# Substitutions in a minibinder against a Terrisporobacter flavodoxin domain-containing protein

Target sequence: MPYDKKIAIVYKSKYGCTMKYAGWLAIKLNADLYEVADVGRWDLLKYKTIIFGSPIYNSQIYLRDYLEDKYNIIKNKNIVLFCVSMNLQSKEDIVEYNFKDEDIKNKIKFFFLQGCINFNSLSRLDKVKIKKCINKNLSFEITNLEKNMNIDRSDKHTITPIINYVLDKTY

Starting binder: MSKHKIKIKFPAGKPSKKLKEEIAKALRKKFPKKIEEIHVSILKKRVILAIALRNGDSVFGELPKKSNKGLAKKIVKKVKKLIQ

Predicted starting complex, target first:
Amino acid sequence: MPYDKKIAIVYKSKYGCTMKYAGWLAIKLNADLYEVADVGRWDLLKYKTIIFGSPIYNSQIYLRDYLEDKYNIIKNKNIVLFCVSMNLQSKEDIVEYNFKDEDIKNKIKFFFLQGCINFNSLSRLDKVKIKKCINKNLSFEITNLEKNMNIDRSDKHTITPIINYVLDKTY
Amino acid sequence: MSKHKIKIKFPAGKPSKKLKEEIAKALRKKFPKKIEEIHVSILKKRVILAIALRNGDSVFGELPKKSNKGLAKKIVKKVKKLIQ
């Protein structure tokens, strides 16, 4: 039998490289690729596995509200969320801060990936917010942001665990 | 030269066979050697491009979409920018 598509990737991009990770995954998994704003009301129903990609800013997973809103429609599917951040602090603290419902937390498989900053795409307000979040460390990232340089810490190899998990759960 | 066939896929969306063939033809004509694989996601308000280059690099981008009119030409222009 011809194989129906089983995997969707839905990403939200504001700043950084969430789209880059989503694109690498789409090629490797031959998955359907959506930006979250373009997902129709019923588009997700045909997939066995849905991979969500979201940036984290100020400890907030930007797809949190979307996932909570759609959960009852997709809860019987394999749900993966990869989170992209320049600061990979405690993963458990981020999950607890964003998701209060134990059923949702237990149904989602979380991955945490190193991010990027595209300085030219930042608003003036967001430049100030990002600078405040990282200025405490006087790090290489602070120096590059002050010089208006892009920072890209993405690592293609970090998608391999996601690929392995998704293939195991989908096929 | 004609032996180097780009893998072209249309994940997500539901473009017509005619539109898919038009886009594929244009991409193969303009980029016979650089692209190994390209995914063209034609969605309601945008096109998402995921491109694997033959040198091992990958590039990604999107363009706004109002209609399918002239879409193959717009996609070719965007791909050219992305792989320059």

All structures and binding effects described here were computed, not measured.

## The central strands and nearby loops

In round 1, the binder substitutions Glu37→Phe/Ile48→Met were predicted to make it bind much more weakly. Ile48, on the third strand, had rested against target Tyr11, Leu33, Tyr34 and Glu35, while Glu37 only grazed target Ile27. The variant could not be placed reliably. Flexible methionine may have suited that largely hydrophobic patch less well, but neither substitution was tested alone.

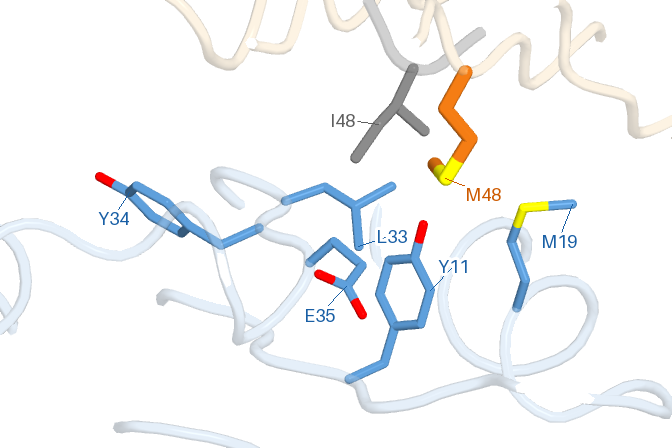
Ile48→Met near target Tyr11, Met19, Leu33, Tyr34 and Glu35, with the old side chain gray, the new one orange and target residues blue. Throughout, dashed lines are the polar contacts of just the one model drawn; a bond that most other predictions lack is treated as absent in the text.

Round 2 introduced Ala12→Ser/Ala72→Val, and the design was predicted to bind more tightly. Loop residue 12 kept its backbone hydrogen bond to target Asp32 and gained a bond to the target's Leu33 backbone, plausibly through the new hydroxyl. Binder Lys14 also no longer sat near the like charge of target Lys46. Val72, in the second helix, made no lasting target contact. Both substitutions passed into the incumbent, the best design so far.

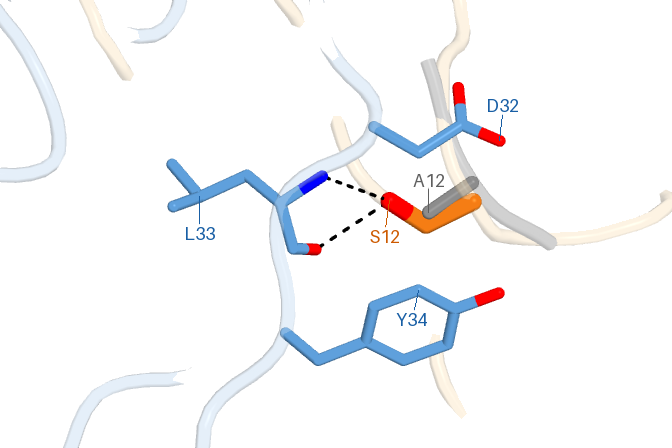
Ala12→Ser beside target Asp32, Leu33 and Tyr34.

With Leu43→Ile/Ile48→Val, round 3 was predicted to bind far more weakly than the incumbent. Loop residue Leu43 had leaned on target Tyr34 and Asp38, and no dependable complex emerged without it and Ile48. Shifting one side chain's branch point and shortening the other may have spoiled the fit around target Tyr34.

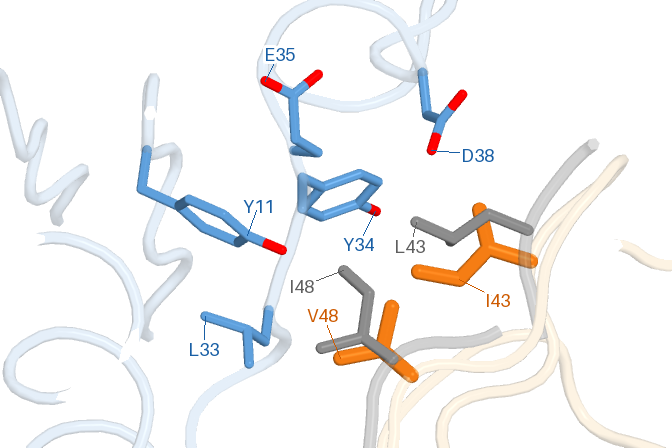
Leu43→Ile/Ile48→Val with target Tyr11, Leu33, Tyr34, Glu35 and Asp38.

Round 4, Pro11→Glu/Leu43→Lys/Ala50→Gln, gave a design expected to bind much more weakly. Pro11 had touched target Asp32, where glutamate could bring repulsion, and Ala50 had faced target Ile27, a poor partner for polar glutamine. The variant's placement was too uncertain to check either idea.

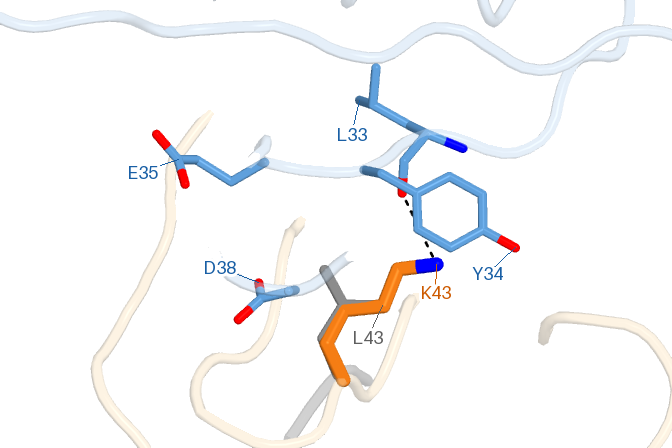
Leu43→Lys near target Leu33, Tyr34, Glu35 and Asp38.

## The interface rim and the fourth strand

Glu22→Lys/Ala52→Glu/Gln84→Lys, in round 5, was predicted to bind about as tightly as the incumbent. Positions 22 and 84 stayed clear of the target, and Glu52 only brushed target Ile27, as alanine had. Binder Ser58 gained a hydrogen bond to target Trp24, but Lys14 again approached target Lys46. The substitutions were not kept.

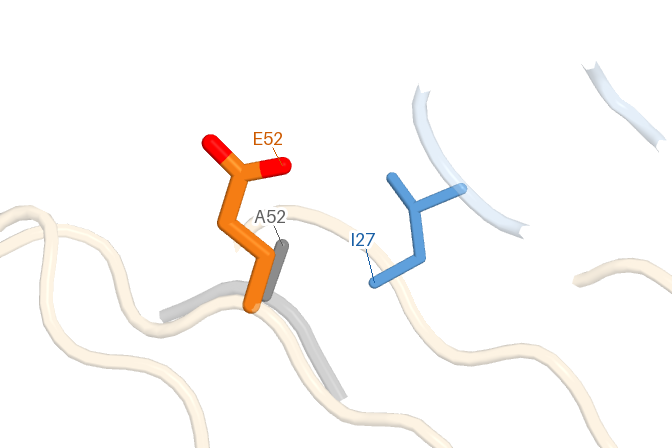
Ala52→Glu beside target Ile27.

Round 6 tried Glu37→Ser/Phe60→Arg, which was modelled as binding far more weakly. Phe60, on the fourth strand, had lain across target helix residues Met19, Lys20, Gly23 and Trp24. Arginine would replace that flat, nonpolar ring with a positive charge near target Lys20. This was a plausible cause, though the variant had no trustworthy binding position.

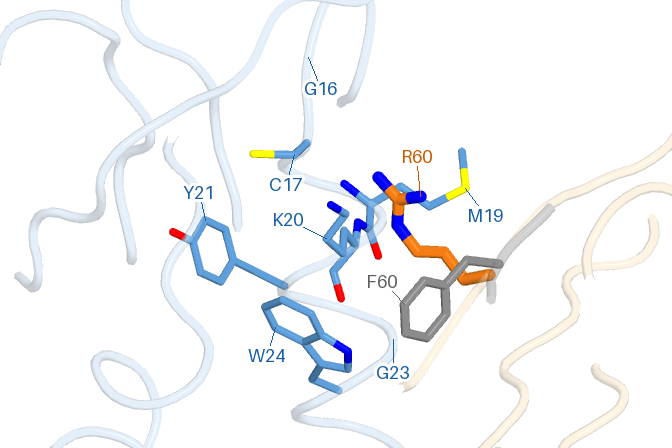
Phe60→Arg near target Met19, Lys20, Gly23 and Trp24.

## Around the target's Leu33–Asp38 stretch

After Ser12→Asn/Arg46→Ala in round 7, the binder was predicted to bind much more weakly. Arg46, on the third strand, had formed salt bridges with target Glu35 and Asp38, whereas alanine scarcely reached Asp38. Asn12 also lacked serine's bond to the target's Leu33 backbone. Leaving the acidic patch without a partner probably mattered, although the two effects were not separated.

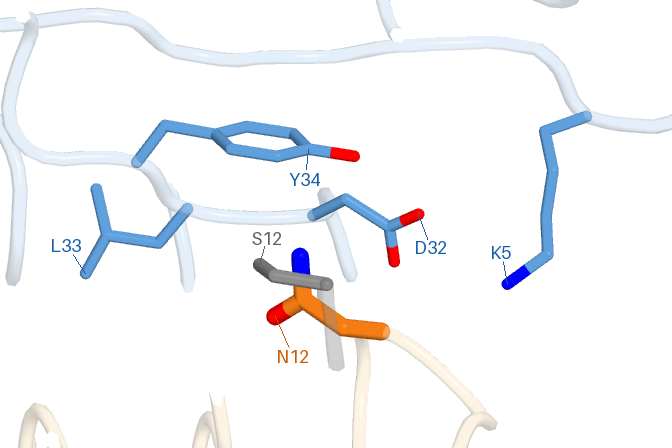
Ser12→Asn with target Lys5, Asp32, Leu33 and Tyr34.

Round 8 combined Arg46→Tyr/Ile48→Phe/Phe60→Met and was also predicted to bind much more weakly. It removed the positive charge facing target Glu35 and Asp38, enlarged residue 48 and took away the ring over the target helix. No reliable arrangement remained to show which mattered most.

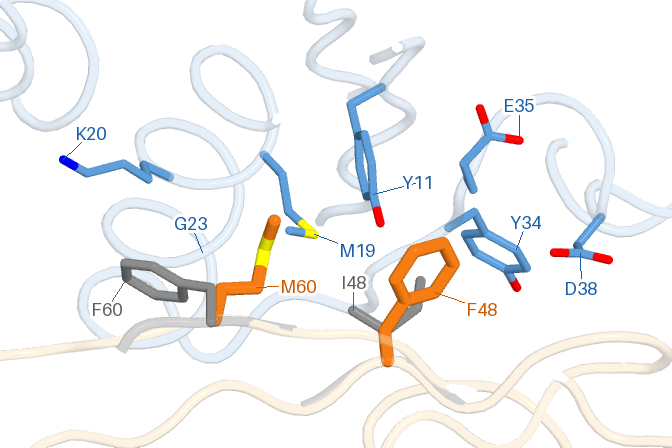
Phe60→Met/Ile48→Phe, laid onto the earlier design's pose, with target Tyr11, Met19, Lys20, Gly23 and Tyr34.

The Ser41→Asn/Glu62→Ser variant of round 9 was expected to bind more weakly. Asn41, on the second strand, gained a hydrogen bond to the target's Leu33 backbone. However, Glu62 had hydrogen-bonded to target Tyr11 and lain against Met19, and serine appeared too short to do either well. Backbone bonds from binder Ser12 to target Asp32 and binder Lys45 to target Asp38 also disappeared.

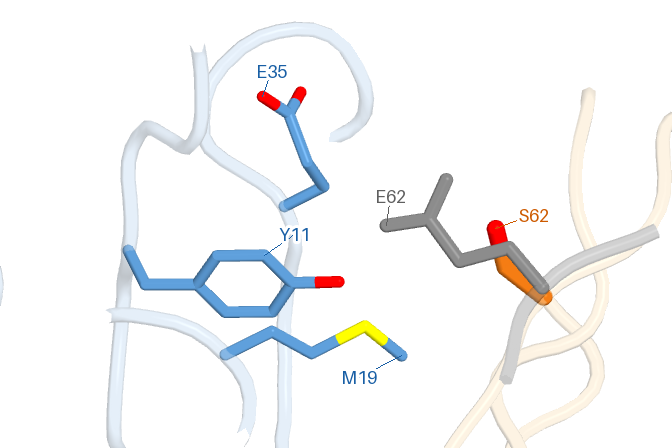
Glu62→Ser near target Tyr11, Met19 and Glu35.

Round 10 brought Ser12→Met/Leu43→Tyr/Ala50→Phe, a design predicted to bind far more weakly. Tyr43 bonded to the target backbone at Leu33 and Tyr34, and Phe50 spread across the target helix. But the binder shifted: Met12 lost serine's hydrogen bonds, and Ile48 left target Tyr11. The added bulk may have gained local contacts at the expense of the overall fit.

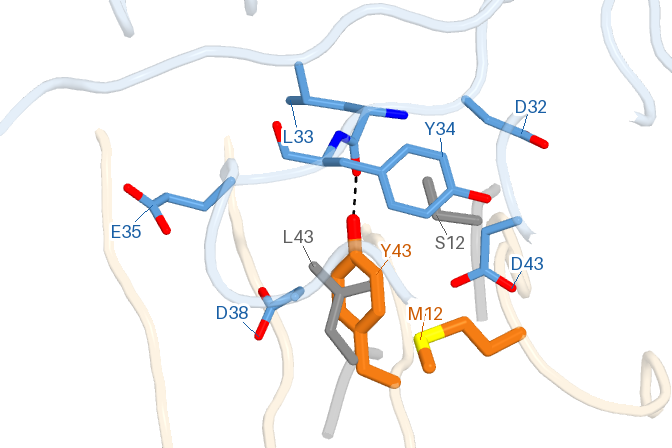
Leu43→Tyr/Ser12→Met with target Asp32, Leu33, Tyr34, Glu35, Asp38 and Asp43.

In round 11, His4→Phe/Leu43→Ser/Leu63→Met was predicted to bind more tightly. Ser43 gave up leucine's contact with target Tyr34 but hydrogen-bonded to Asp38, a natural partner for a hydroxyl. Binder Pro11 now met target Tyr34, and binder Lys9 bonded to the target's Asn30 backbone, while Ser12 lost its earlier contacts. Phe4 and Met63 had no persistent target contact, though indirect effects remained possible. All three joined the incumbent.

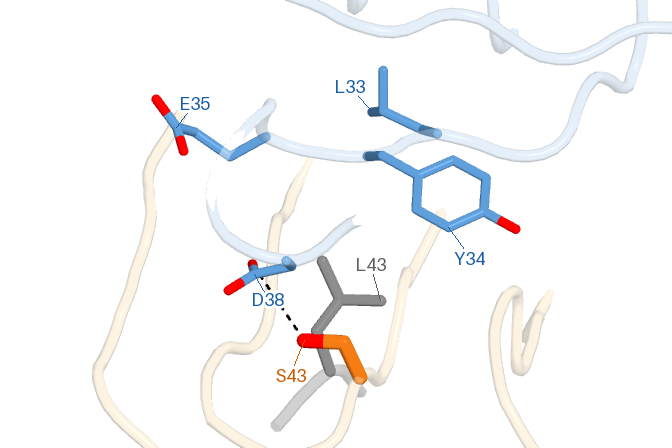
Leu43→Ser beside target Leu33, Tyr34, Glu35 and Asp38.

## The target helix and the Asn30 loop

Ile48→Phe/Ala52→Glu, in round 12, was modelled as binding more weakly than the new incumbent, even though Glu52 formed a salt bridge with target Lys156. Phe48 reached toward target Met19 and Gly23 and away from Tyr34 and Glu35, while binder Phe60 lost its contact with Met19. Since Glu52 had been part of a neutral round, crowding by the new ring seemed the likelier cause.

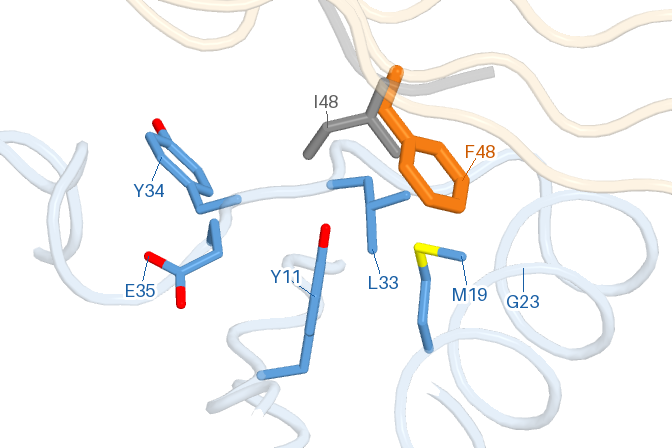
Ile48→Phe among target Tyr11, Met19, Gly23, Leu33, Tyr34 and Glu35.

Round 13 tested Lys9→Pro/His39→Phe, and the binder was predicted to bind much more weakly. Lys9, on the first strand, had hydrogen-bonded to target Asn30, and His39, on the second, to the target's Ala31 backbone. Neither replacement side chain could donate a hydrogen bond. Phe39 still touched target Ala26 and added Leu33, but that packing apparently did not compensate.

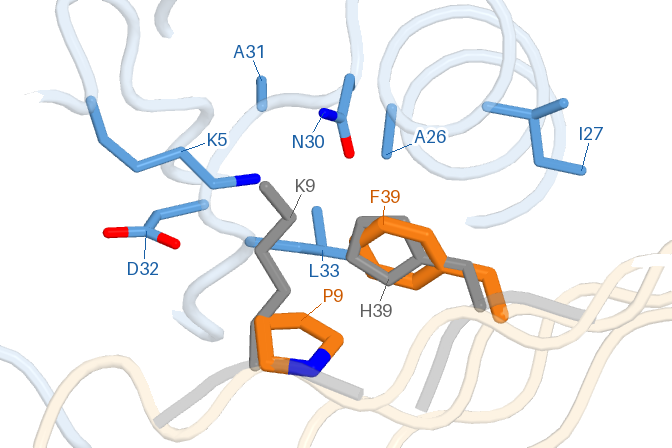
His39→Phe/Lys9→Pro near target Ala26, Asn30, Ala31, Asp32 and Leu33.

With Glu37→Arg/His39→Asp/Glu62→Asn, round 14 was expected to bind far more weakly. Arg37 gained a hydrogen bond to target Asn30, but Asp39 lost histidine's bond to target Ala31, and Asn62 lost glutamate's bond to target Tyr11. Shortening residue 62 had now twice accompanied weaker predicted binding, suggesting that its reach mattered.

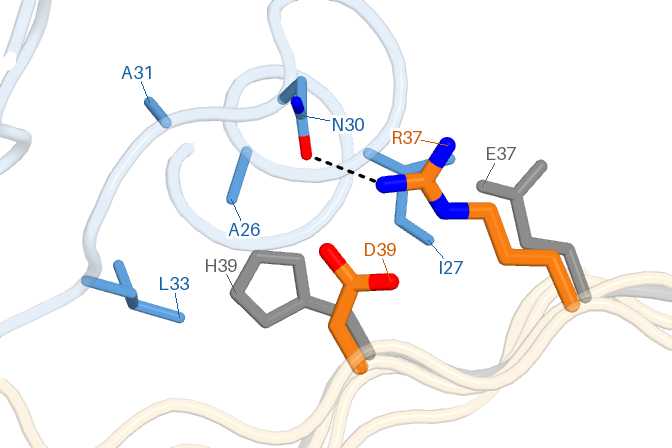
His39→Asp/Glu37→Arg with target Ala26, Ile27, Asn30, Ala31 and Leu33.

Round 15, Pro11→His/Ala52→Val, was predicted to bind much more weakly. Val52 settled against target Ile27, and His11 still touched target Asp32 and Tyr34. However, residue 11 lost its backbone bonds to target Tyr34 and Lys46, and binder Lys9 let go of target Asn30. Proline's rigidity may have held this loop in place, and new bonds from Ser12 to target Asp32 apparently did not make up the loss.

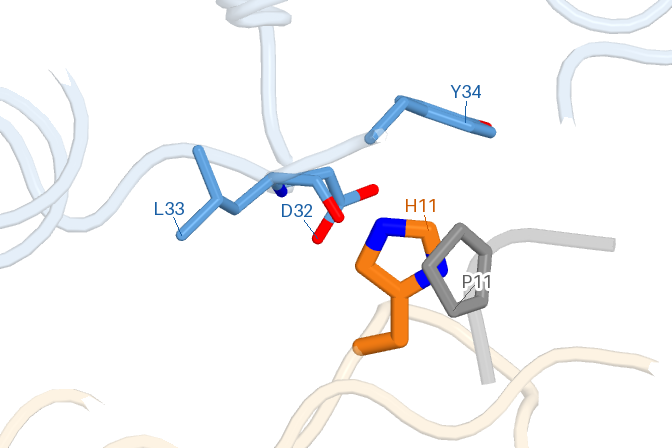
Pro11→His near target Asp32, Leu33 and Tyr34, with the old binder laid onto the new pose.

## What the target wants

The best design came from round 11 and carried His4→Phe/Ala12→Ser/Leu43→Ser/Leu63→Met/Ala72→Val. It had a confidently modelled interface and was predicted to bind much more tightly than the start.

Final binder: MSKFKIKIKFPSGKPSKKLKEEIAKALRKKFPKKIEEIHVSISKKRVILAIALRNGDSVFGEMPKKSNKGLVKKIVKKVKKLIQ

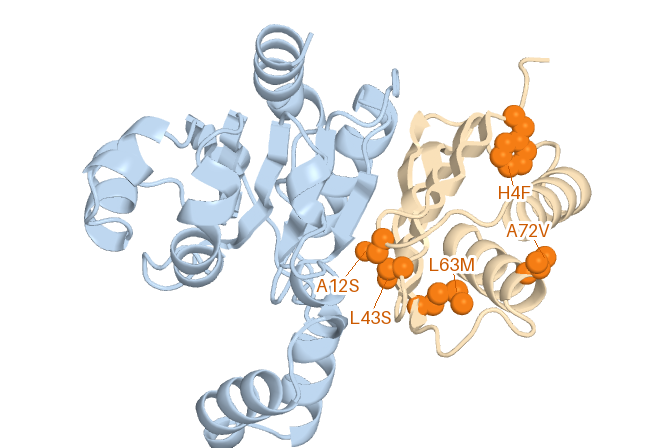
The final complex, with the target pale blue, the binder pale orange and side chains that differ from the start as orange spheres.

Substitutions always came in groups, so each preference is an inference. The predictions favored a nonpolar center on the binder: Ile48 against target Tyr11, Leu33 and Tyr34, aromatic Phe60 over target Met19 to Trp24, and small Ala50 against target Gly23 and Ile27.

Around that center, they favored well-placed polar partners: positive Arg46 for target Glu35 and Asp38, small Ser43 for Asp38, and a long acceptor, Glu62, for target Tyr11. Lys9 and His39 supplied hydrogen bonds to target Asn30 and Ala31. Rigid Pro11 and small Ser12 suited the loop, with Ser12 finally bonding to target Asp43.

The predictions argued against reshaping residue 48, removing the charge at 46 or the ring at 60, shortening 62, or adding bulk at 12, 43 and 50. New contacts seldom paid off when established ones were lost.